# Side-chain preferences of an antibody Fv against an RlpA-like protein

The target is an RlpA-like double-psi beta-barrel domain-containing protein from Hapsidospora chrysogenum: MKVTFFAQILALASLALGAPHPSDPETTAAKGRATWFHPALGACGWNHGDGDMITAVSHIRFDAFRPCGRNIRVKGPAGEAVVTVVDRCTGCARDDLDLSPVAFKKTVGDLGKGHDQVSWGWA

The starting antibody Fv has these heavy and light variable domains: VH: QVQLVQSGAEVKKPGASVKVSCKASGYIFLFSGMNWVRQAPGQGLEWIGWINLFNGKTKYNEKFKGRVTMTRDTSISTAYMELSRLRSDDTAVYYCATAVYLDGGLHFYWGQGTLVTVSS VL: DIQMTQSPSSLSASVGDRVTITCKASQNIYKALAWFQQKPGKAPKALIYSASTLQSGVPSRFSGSGSGTDFTLTISSLQPEDFATYYCQQLKYIPFTFGQGTKLEIK

The two are predicted to dock like this:
């Protein structure tokens, strides 16, 4: 529940009774399934390829916020990376990511894994 | 209603340059890329290049690298393509084209085309 | 550069016919293919993107299929307004090349 990006108050939205961190302007962190795909023309209207550090976000997040061009920090079992939102994932759950191959390798690992859990937030 | 409106026809001599404009309306200009495509008389379509309207990054067909420059002015929602050192085989209709995410899907829009004639 | 080869180069058909146009890429482009229709004197108009996704507002008689290197545009029941030249374009690797076109003529 990420209702209160702007209310200073609100570390509170994702934590029922979270301790105050009044200073973190990005109060949301997400956990979801990361998959990978072969980028081309995305829903942001830009073209990207397999070697670009980019992601699609779920249709739920894309349709609500249109986060084109925003960066996210993704942390997974193989490491972390900063990627740019460029596309819409129709088959994703709300907090899932569909990463470029290069971004998946850096965060999750071998493409043959298909998917794994990651955590991420706006950078 | 998304529209791409291009500048008018041009007649140029070999060795000159031409700058074609493409004014966009009806959508968020920054959330698109602008492609430039040409079509010589009686011929097929040829992709010239692309500009990311958000950050200004360009990618050019290597055939035109060194002769083509694509720019944009976000304050007036306008993209430009300049082709220099014109030759007679540059005679073509030049199109701007974009893809815009609307109503749950991508929609492609093309400008009306700009005829550039290069003749001595 | 990726060569896009369309077949046939031209085609004559009657209203009501099922028409199939193919496009073959010289390399794997996954699903990064669009189909365009162009009438004389007009800019192209998109029909299909991502190989099989119909652009909103395009009649449902148009459909696209394929992935990898082999792609098909199908018109299930040809209408008089479908007389045009059809192009495929790959959108995976720069330069984003077009096929040479297929001219569809009504008998």
């Amino acid at each position: 529940m990420k209702v209160t990006f702007f209310a200073q108050i609100l570390a509170l939205a994702s934590l029922a009774l979270g301790a105050p961190h009044p200073s973190d302007p990005e109060t949301t962190a997400a956990k979801g399934r990361a998959t990978w795909f072969h980028p081309a023309l995305g829903a942001c209207g830009w073209n990207h390829g397999d070697g670009d550090m980019i992601t699609a976000v779920s249709h739920i997040r894309f349709d609500a916020f249109r986060p084109c061009g925003r960066n996210i920090r993704v942390k997974g079992p193989a490491g972390e990376a900063v990627v740019t939102v460029v596309d819409r994932c129709t088959g994703c759950a709300r907090d899932d990511l569909d990463l470029s191959p290069v971004a998946f390798k850096k965060t999750v690992g071998d493409l043959g894994k298909g998917h794994d859990q990651v955590s991420w937030g706006w950078a | 209603q998304v529209q791409l409106v291009q500048s008018g026809a041009e007649v140029k001599k070999p060795g000159a340059s031409v700058k074609v404009s493409c004014k966009a309306s009806g959508y968020i200009f920054l959330f698109s890329g602008m492609n430039w495509v040409r079509q010589a008389p009686g011929q097929g379509l040829e992709w010239i290049g692309w500009i990311n309207l958000f950050n200004g990054k360009t990618k050019y067909n290597e055939k035109f690298k060194g002769r083509v420059t694509m720019t944009r002015d976000t304050s007036i929602s306008t993209a430009y393509m300049e082709l220099s050192r014109l030759r007679s085989d540059d005679t073509a209709v030049y199109y701007c084209a974009t893809a815009v995410y609307l109503d749950g899907g991508l929609h492609f829009y093309w400008g009306q085309g700009t005829l550039v004639t290069v003749s001595s | 550069d990726i060569q896009m080869t369309q077949s046939p180069s031209s085609l004559s058909a009657s209203v009501g016919d099922r028409v199939t146009i193919t496009c073959k890429a010289s390399q794997n482009i996954y699903k990064a293919l669009a189909w365009f229709q162009q009438k004389p004197g007009k800019a192209p108009k998109a029909l299909i993107y991502s190989a099989s996704t119909l652009q909103s507002g395009v009649p449902s008689r148009f459909s696209g299929s394929g992935s990898g290197t082999d792609f098909t545009l199908t018109i299930s029941s040809l209408q008089p307004e479908d007389f045009a030249t059809y192009y495929c374009q790959q959108l995976k690797y720069i330069p984003f090349t077009f096929g040479q076109g297929t001219k569809l003529e009504i008998k």

The site comprises much of the target loop from H38 to D50, with helical F62 and D63, loop residues R66 and C68, and strand residues G69 and R88. Numbering is sequential along each chain. All structures and effects on binding are computed, and none is measured. Each mutant is built on, and compared with, the best design so far, called the template.

## The target loop and its neighbouring arginines

The first mutant combines heavy S32->F, light Y30->F and light F96->I. The serine's backbone hydrogen-bonds to target W46, the tyrosine rests on target H38, and the phenylalanine on target N47. Here the substitutions lower predicted binding sharply, and the starting design remains the template. No reliable complex emerges. A bulky ring at heavy 32 may crowd the loop, but the three effects cannot be separated.

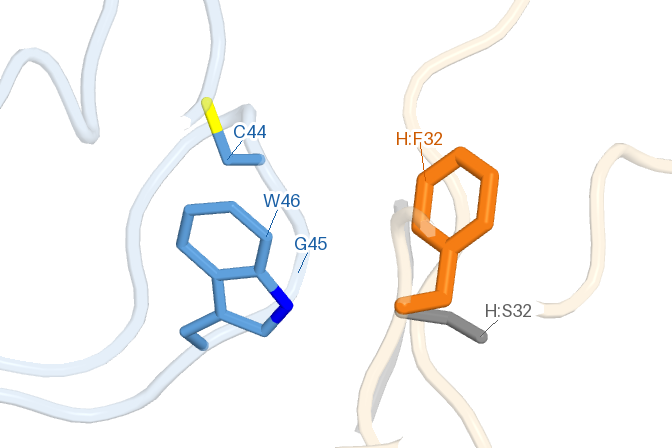
Heavy S32->F, laid onto the earlier pose beside target C44, G45 and W46, with the old side chain gray, the new one orange and the target blue. Each close-up shows one of several predicted models, with close polar atoms joined by dashes; only those that persist from model to model count as bonds in the text.

Heavy L30->K is paired with heavy Y101->F. The leucine grazes target W46, while the tyrosine lies against target A43, F62, R66 and R88 and hydrogen-bonds to R88. When the pair is introduced, predicted binding improves, and it is carried forward. Heavy K30 gains a backbone hydrogen bond to target W46, and F101 keeps the same packing partners. The ring, lying among nonpolar groups and arginine side chains, apparently matters more than its hydroxyl.

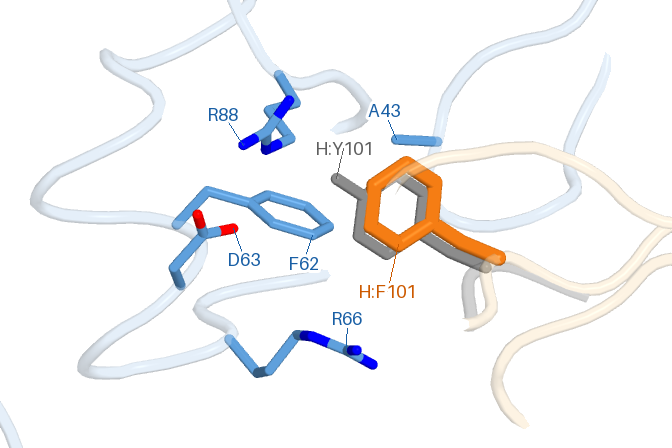
Heavy Y101->F with target A43, F62, D63, R66 and R88.

Heavy F31->L comes with light K92->V and F96->N. Heavy F31 contacts target C68 and light F96 target N47, while light K92 forms a salt bridge with target D50 and a hydrogen bond to the P39 backbone. Predicted binding is far worse than the template's. Light N96 hydrogen-bonds to target N47, and heavy K59 gains a salt bridge to target D52. These gains seemingly cannot offset looser contact at heavy 31 and a valine incapable of either of the lysine's polar interactions.

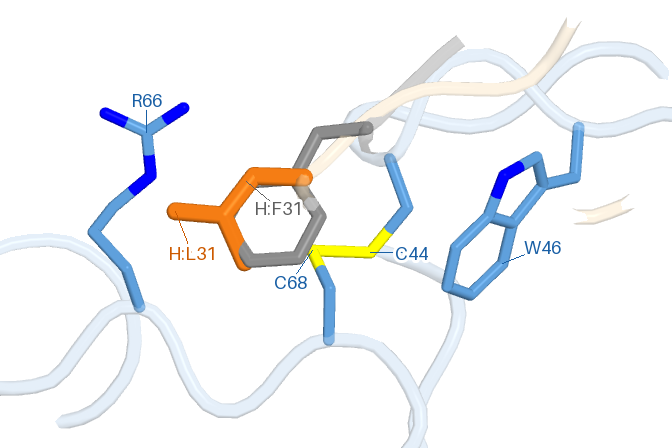
Heavy F31->L with target C44, W46, R66 and C68.

## Around target W46 and N47

Heavy W50->L is combined with light Y30->F and I94->F. The tryptophan covers target W46 and N47, the tyrosine meets target H38, and the isoleucine has no steady partner. Should these be adopted, the target is expected to be held more tightly, so this mutant becomes the template. Heavy L50 retains target N47, light F94 brushes it, and heavy F31 now reaches target W46. A smaller residue at heavy 50 may let neighbouring rings settle. Light F30 still meets target H38, suggesting it was not the main problem in the first mutant.

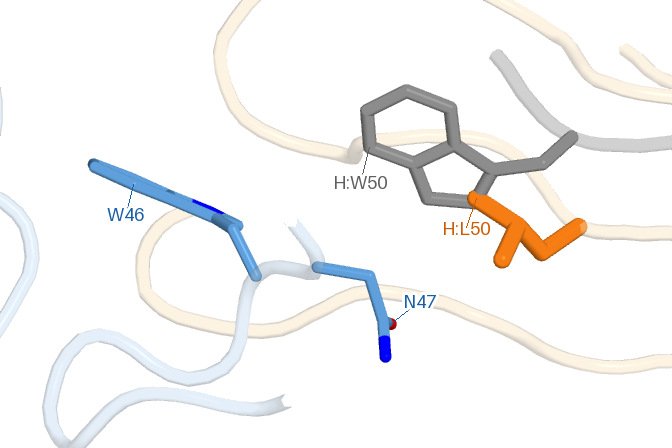
Heavy W50->L with target W46 and N47.

Heavy K30->F, heavy F31->Q and light F30->L alter, respectively, a backbone hydrogen bond to target W46, a ring against target W46 and C68, and a ring against target H38. In this mutant, the modelled association is much weaker than in the template. Light L30 keeps its partner, but the hydrogen bond disappears and heavy Q31 retains only target C68. Loosening the hold on the target tryptophan at adjacent positions is a plausible cause.

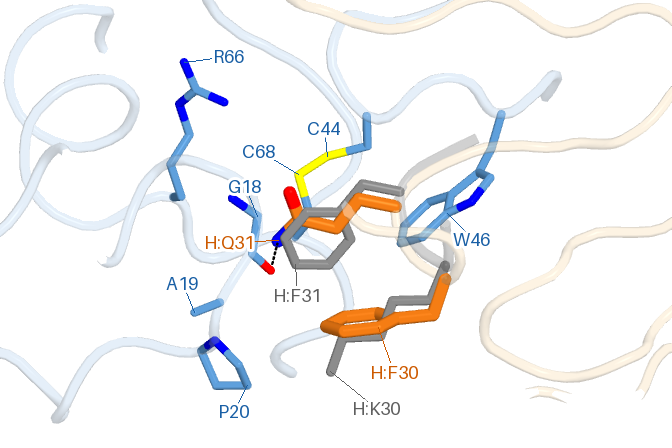
Heavy F31->Q and K30->F with target residues including C44, W46, R66 and C68.

## The heavy CDR3 face and its surroundings

Heavy G104->Y and H107->K accompany light F96->L. The glycine skims target R88, the histidine has no stable contact, and the phenylalanine sits against target N47. Here the substitutions raise predicted binding, and all three enter the template. Heavy Y104 extends the interface to target D63, while K107 remains without a partner. Light L96 only grazes target N47, but light F94 now rests fully against it. Heavy L106 gains target A43 as heavy A99 loosens from target L41. Added surface and relieved crowding may both contribute.

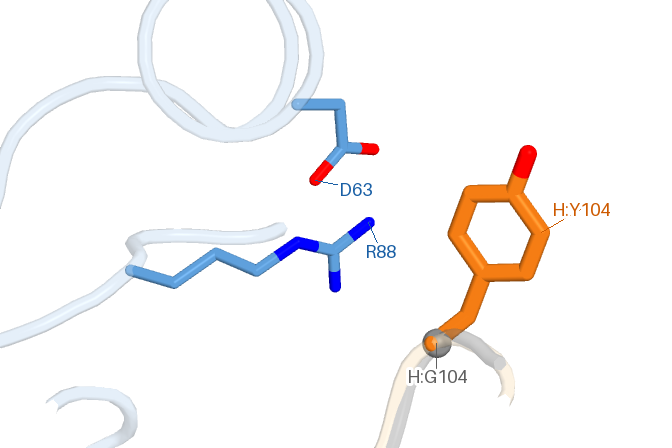
Heavy G104->Y with target D63 and R88.

Heavy A99->V is tested with two reversions, heavy F101->Y and light L96->F. The alanine lightly touches target L41 and G45, F101 occupies the patch of target A43, F62, R66 and R88, and the leucine grazes target N47. When these are introduced, predicted binding weakens. Heavy V99 meets target L41, Y101 hydrogen-bonds to target R88, and light F96 regains target N47. However, heavy L50 and light F94 lose that asparagine, and heavy L106 loses target A43, so the larger residues may merely displace useful neighbours.

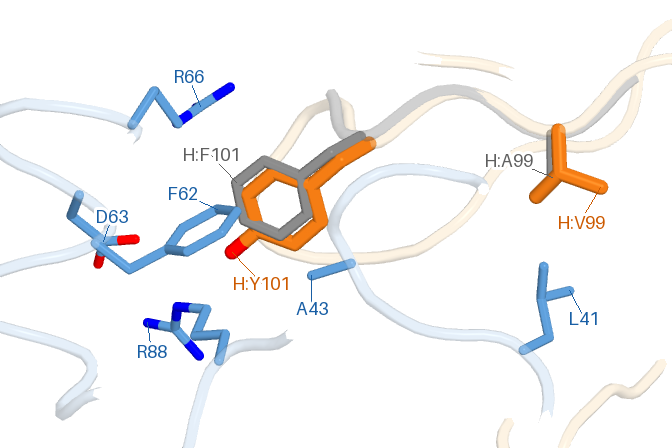
Heavy F101->Y and A99->V with target L41, A43, F62, D63, R66 and R88.

Heavy S32->N, L50->N and F101->Y add polarity where the template has a backbone bond to target W46, a nonpolar contact with target N47, and the ring beside the target arginines. Binding is predicted to be far poorer than the template's. Heavy N32 preserves the backbone bond, and Y101 hydrogen-bonds to target R66 and R88. Yet heavy N50 scarcely reaches target N47, and heavy K30, F54 and L106 each lose a contact. New polar bonds seem a poor exchange for close fit.

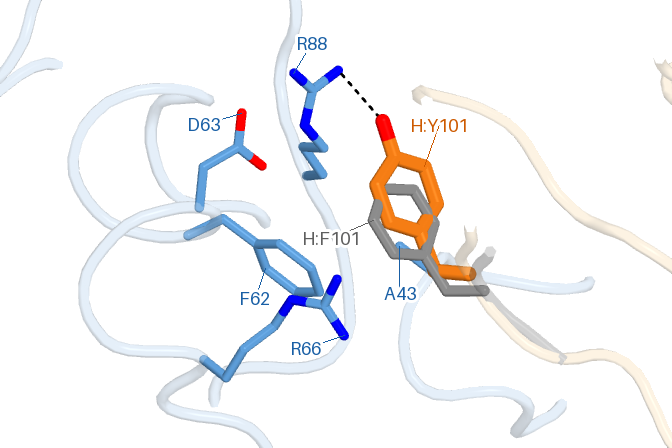
Heavy F101->Y with target A43, F62, D63, R66 and R88.

Heavy F101->E, L106->V and F108->H replace that same ring and the two residues enclosing target L41, of which L106 also meets target A43. With these adopted, the target is expected to be held far more weakly. No dependable pose is found. Although glutamate could in principle pair with the target arginines, the combined loss of hydrophobic surface probably dominates.

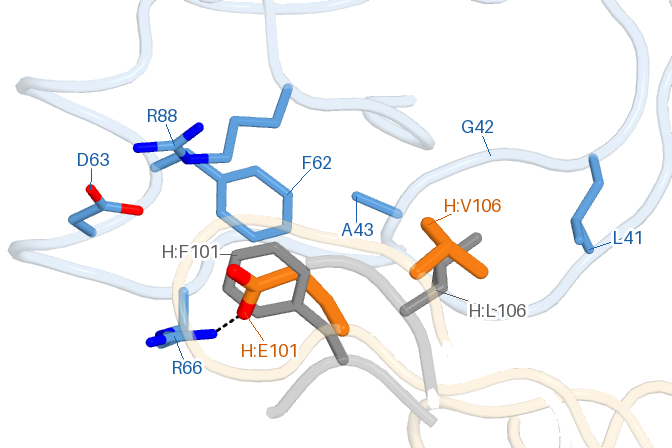
Heavy F101->E and L106->V with target residues including L41, A43, F62, R66 and R88.

## Target H38, N47 and D50

Heavy L50->I and light F94->L change two partners of target N47, while light F30->I changes the partner of target H38. In this mutant, the computed association is much weaker. Light I30 keeps its contact, but both other replacements only skim the asparagine, and heavy K30 and F31 release target W46. New contacts from heavy A99 and light L91 suggest a shifted fit, in which side-chain shape counts as well as hydrophobicity.

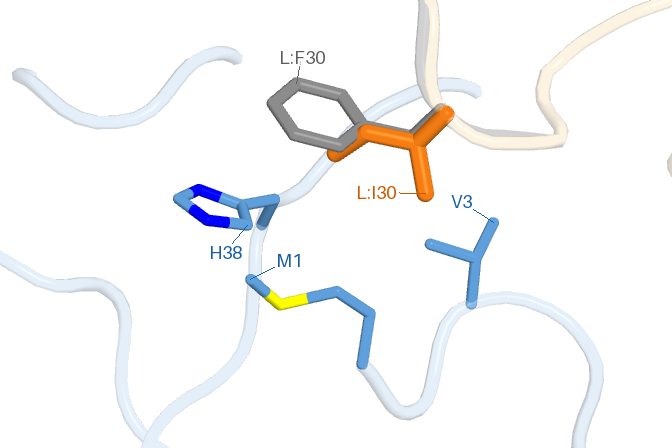
Light F30->I with target M1, V3 and H38, the old binder laid onto the new pose.

Heavy I28->L and L50->A are joined by light K92->Y. The isoleucine has no steady partner, the leucine touches target N47, and the lysine binds target P39 and D50. Here predicted binding falls steeply. Light Y92 lies against target H38 and P39 and hydrogen-bonds to H38 and D50, but cannot form a salt bridge. Heavy L28 and A50 make no lasting contact, and heavy K30 and F31 lose theirs. The lost charge pair and the gap at heavy 50 are both plausible causes.

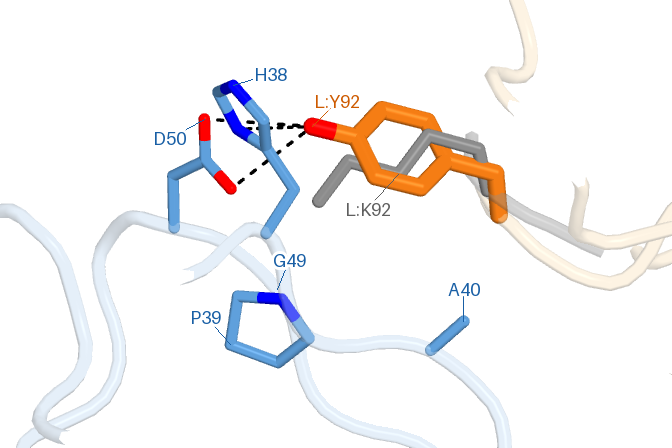
Light K92->Y with target H38, P39, A40, G49 and D50.

Heavy L50->W and F101->Y restore the starting residues at the contact with target N47 and at the patch around target F62. When both are introduced, modelled binding weakens. The two keep those contacts, Y101 adds its hydrogen bond to target R88, and light L91 gains a backbone bond to target N47. Heavy L106 loses target A43, which may matter, but the contacts do not fully explain the decline.

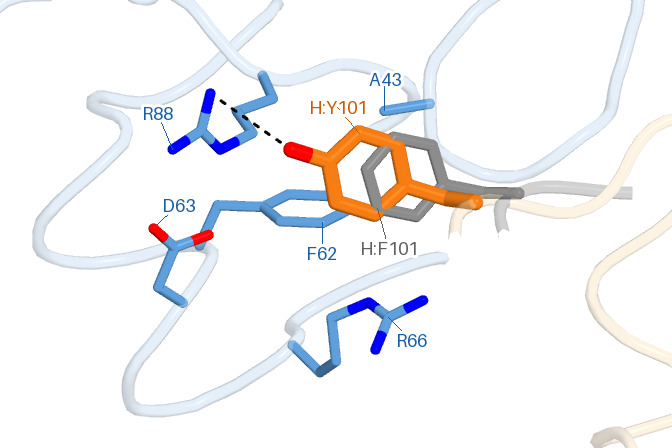
Heavy F101->Y with target A43, F62, D63, R66 and R88.

## Around target L41 and D63

Heavy Y104->V, heavy F108->P and light L96->Y replace the partners of target D63 and L41 and a marginal contact with target N47. Predicted binding is far below the template's. Neither heavy replacement holds the target steadily, probably because both are too short, and proline may also distort the loop. Light Y96 takes over target N47 from light F94, again suggesting that rings at these positions compete.

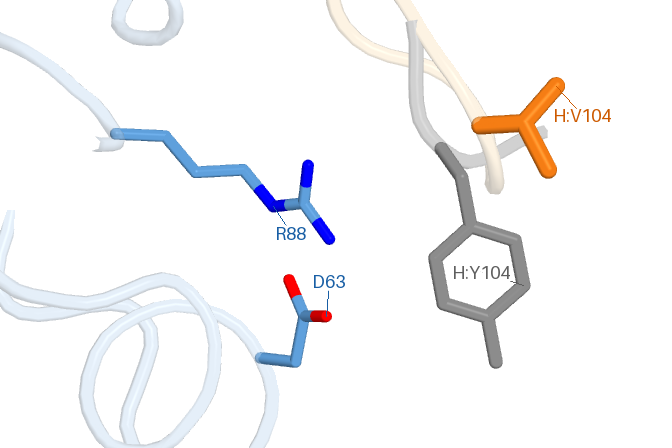
Heavy Y104->V with target D63 and R88.

Heavy L106->G is combined with light F94->L and L96->P. Heavy L106 covers target L41 and A43, while the light residues meet target N47 firmly and faintly, respectively. Should these be adopted, the target is expected to be held much more weakly. The complex cannot be placed with confidence. Glycine removes a hydrophobic side chain, and both it and proline could alter loop shape.

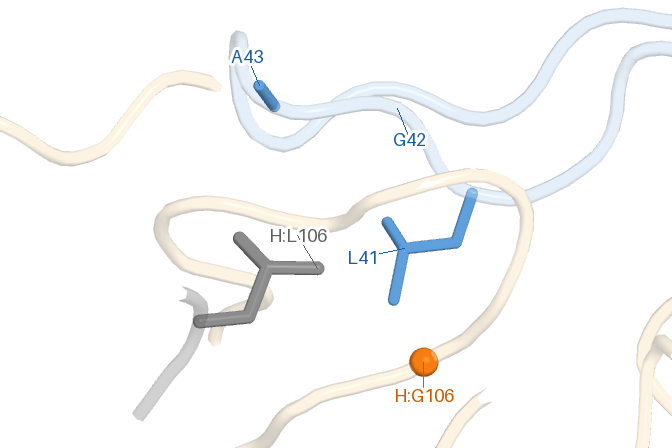
Heavy L106->G, laid onto the earlier pose, with target L41, G42 and A43.

## Heavy CDR1 and the target loop

Heavy F31->N, heavy L106->I and light L96->F affect the ring on target W46 and C68, the cover over target L41 and A43, and the faint contact with target N47. In this mutant, the modelled association is far weaker. Heavy I106 keeps both partners, but N31 only brushes its surroundings, and heavy F54 loses target G69. Light F96 again gains target N47 as heavy L50 and light F94 lose it. The missing heavy ring and renewed crowding probably both contribute.

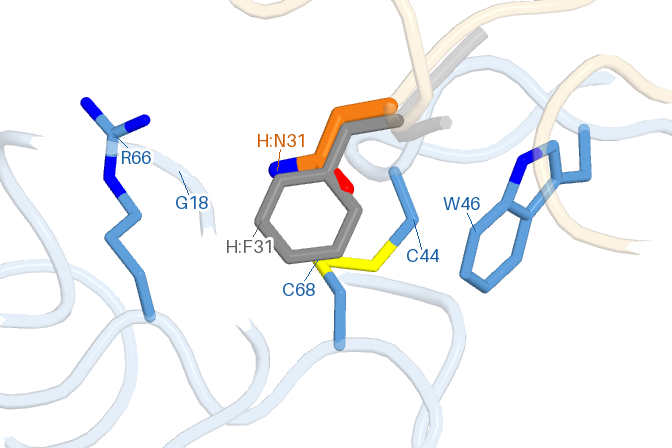
Heavy F31->N with target G18, C44, W46, R66 and C68.

Heavy S32->H and F101->Y change the serine whose backbone bonds to target W46 and the ring beside target R88. Here predicted binding drops markedly. Heavy Y101 hydrogen-bonds to target R88, and H32 now bonds to the target C44 backbone, while heavy K30 and F31 lose their contacts. A larger residue at heavy 32 may unsettle this loop, consistent with the phenylalanine and asparagine mutants, although none isolates it.

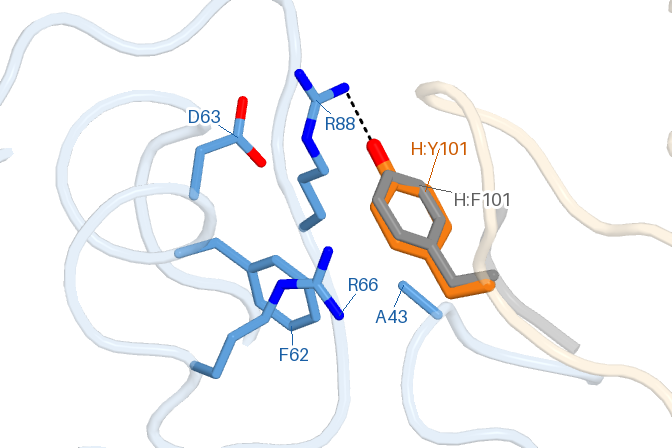
Heavy F101->Y with target A43, F62, D63, R66 and R88.

Heavy I28->R and K30->E replace a residue without steady contact and one whose backbone bonds to target W46. When they are introduced, predicted binding is essentially unchanged, and the template is retained. Heavy R28 finds no stable partner, and E30 preserves the bond. Because that bond uses the main chain, the sign of the charge probably matters little.

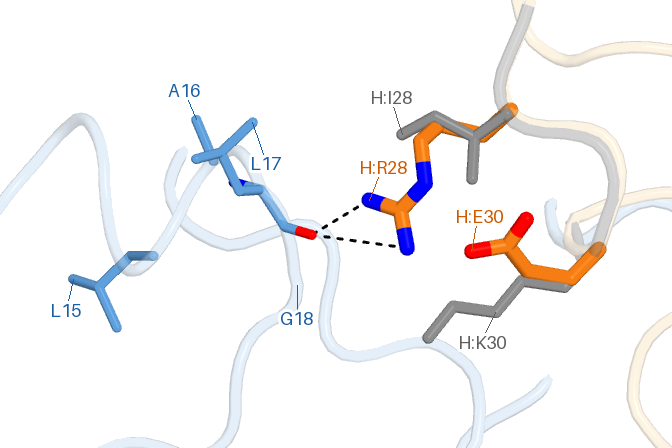
Heavy K30->E and I28->R with target L15, A16, L17 and G18.

## What the target favors

The best design carries heavy L30->K, W50->L, Y101->F, G104->Y and H107->K with light Y30->F, I94->F and F96->L. Its interface is modelled with confidence, and it is predicted to bind far better than the starting design: VH: QVQLVQSGAEVKKPGASVKVSCKASGYIFKFSGMNWVRQAPGQGLEWIGLINLFNGKTKYNEKFKGRVTMTRDTSISTAYMELSRLRSDDTAVYYCATAVFLDYGLKFYWGQGTLVTVSS VL: DIQMTQSPSSLSASVGDRVTITCKASQNIFKALAWFQQKPGKAPKALIYSASTLQSGVPSRFSGSGSGTDFTLTISSLQPEDFATYYCQQLKYFPLTFGQGTKLEIK

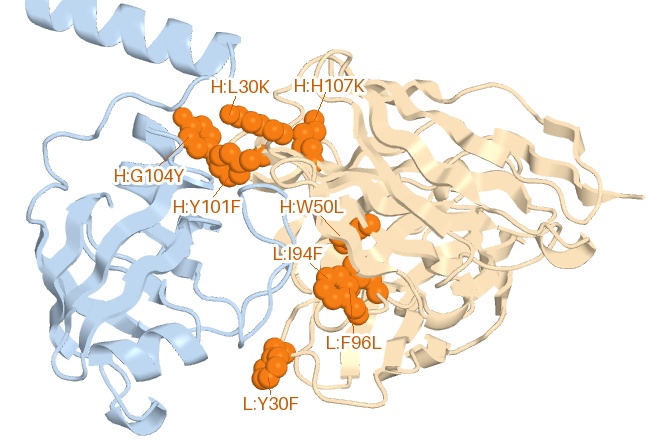
The final complex, with the target pale blue, the binder pale orange, and side chains that differ from the start as orange spheres.

Because substitutions came in groups, individual preferences remain inferences. The predictions favor phenylalanine at heavy 101 against target A43, F62, R66 and R88, tyrosine at heavy 104 against target D63, and hydrophobic heavy L106 and F108 around target L41. Target W46 is best enclosed by heavy F31, N52 and F54, with backbone bonds from heavy 30, where lysine or glutamate serves, and from the small S32. Heavy G33 adds a backbone bond to target G45.

Around target N47, the predictions favor leucine at heavy 50, phenylalanine at light 94 and a modest leucine at light 96. Light F30 covers target H38, and light K92 supplies the positive charge for target D50. They disfavor enlarging heavy 32, crowding light 94 with a ring at light 96, shrinking the main hydrophobic contacts, and trading close packing or the salt bridge for extra hydrogen bonds.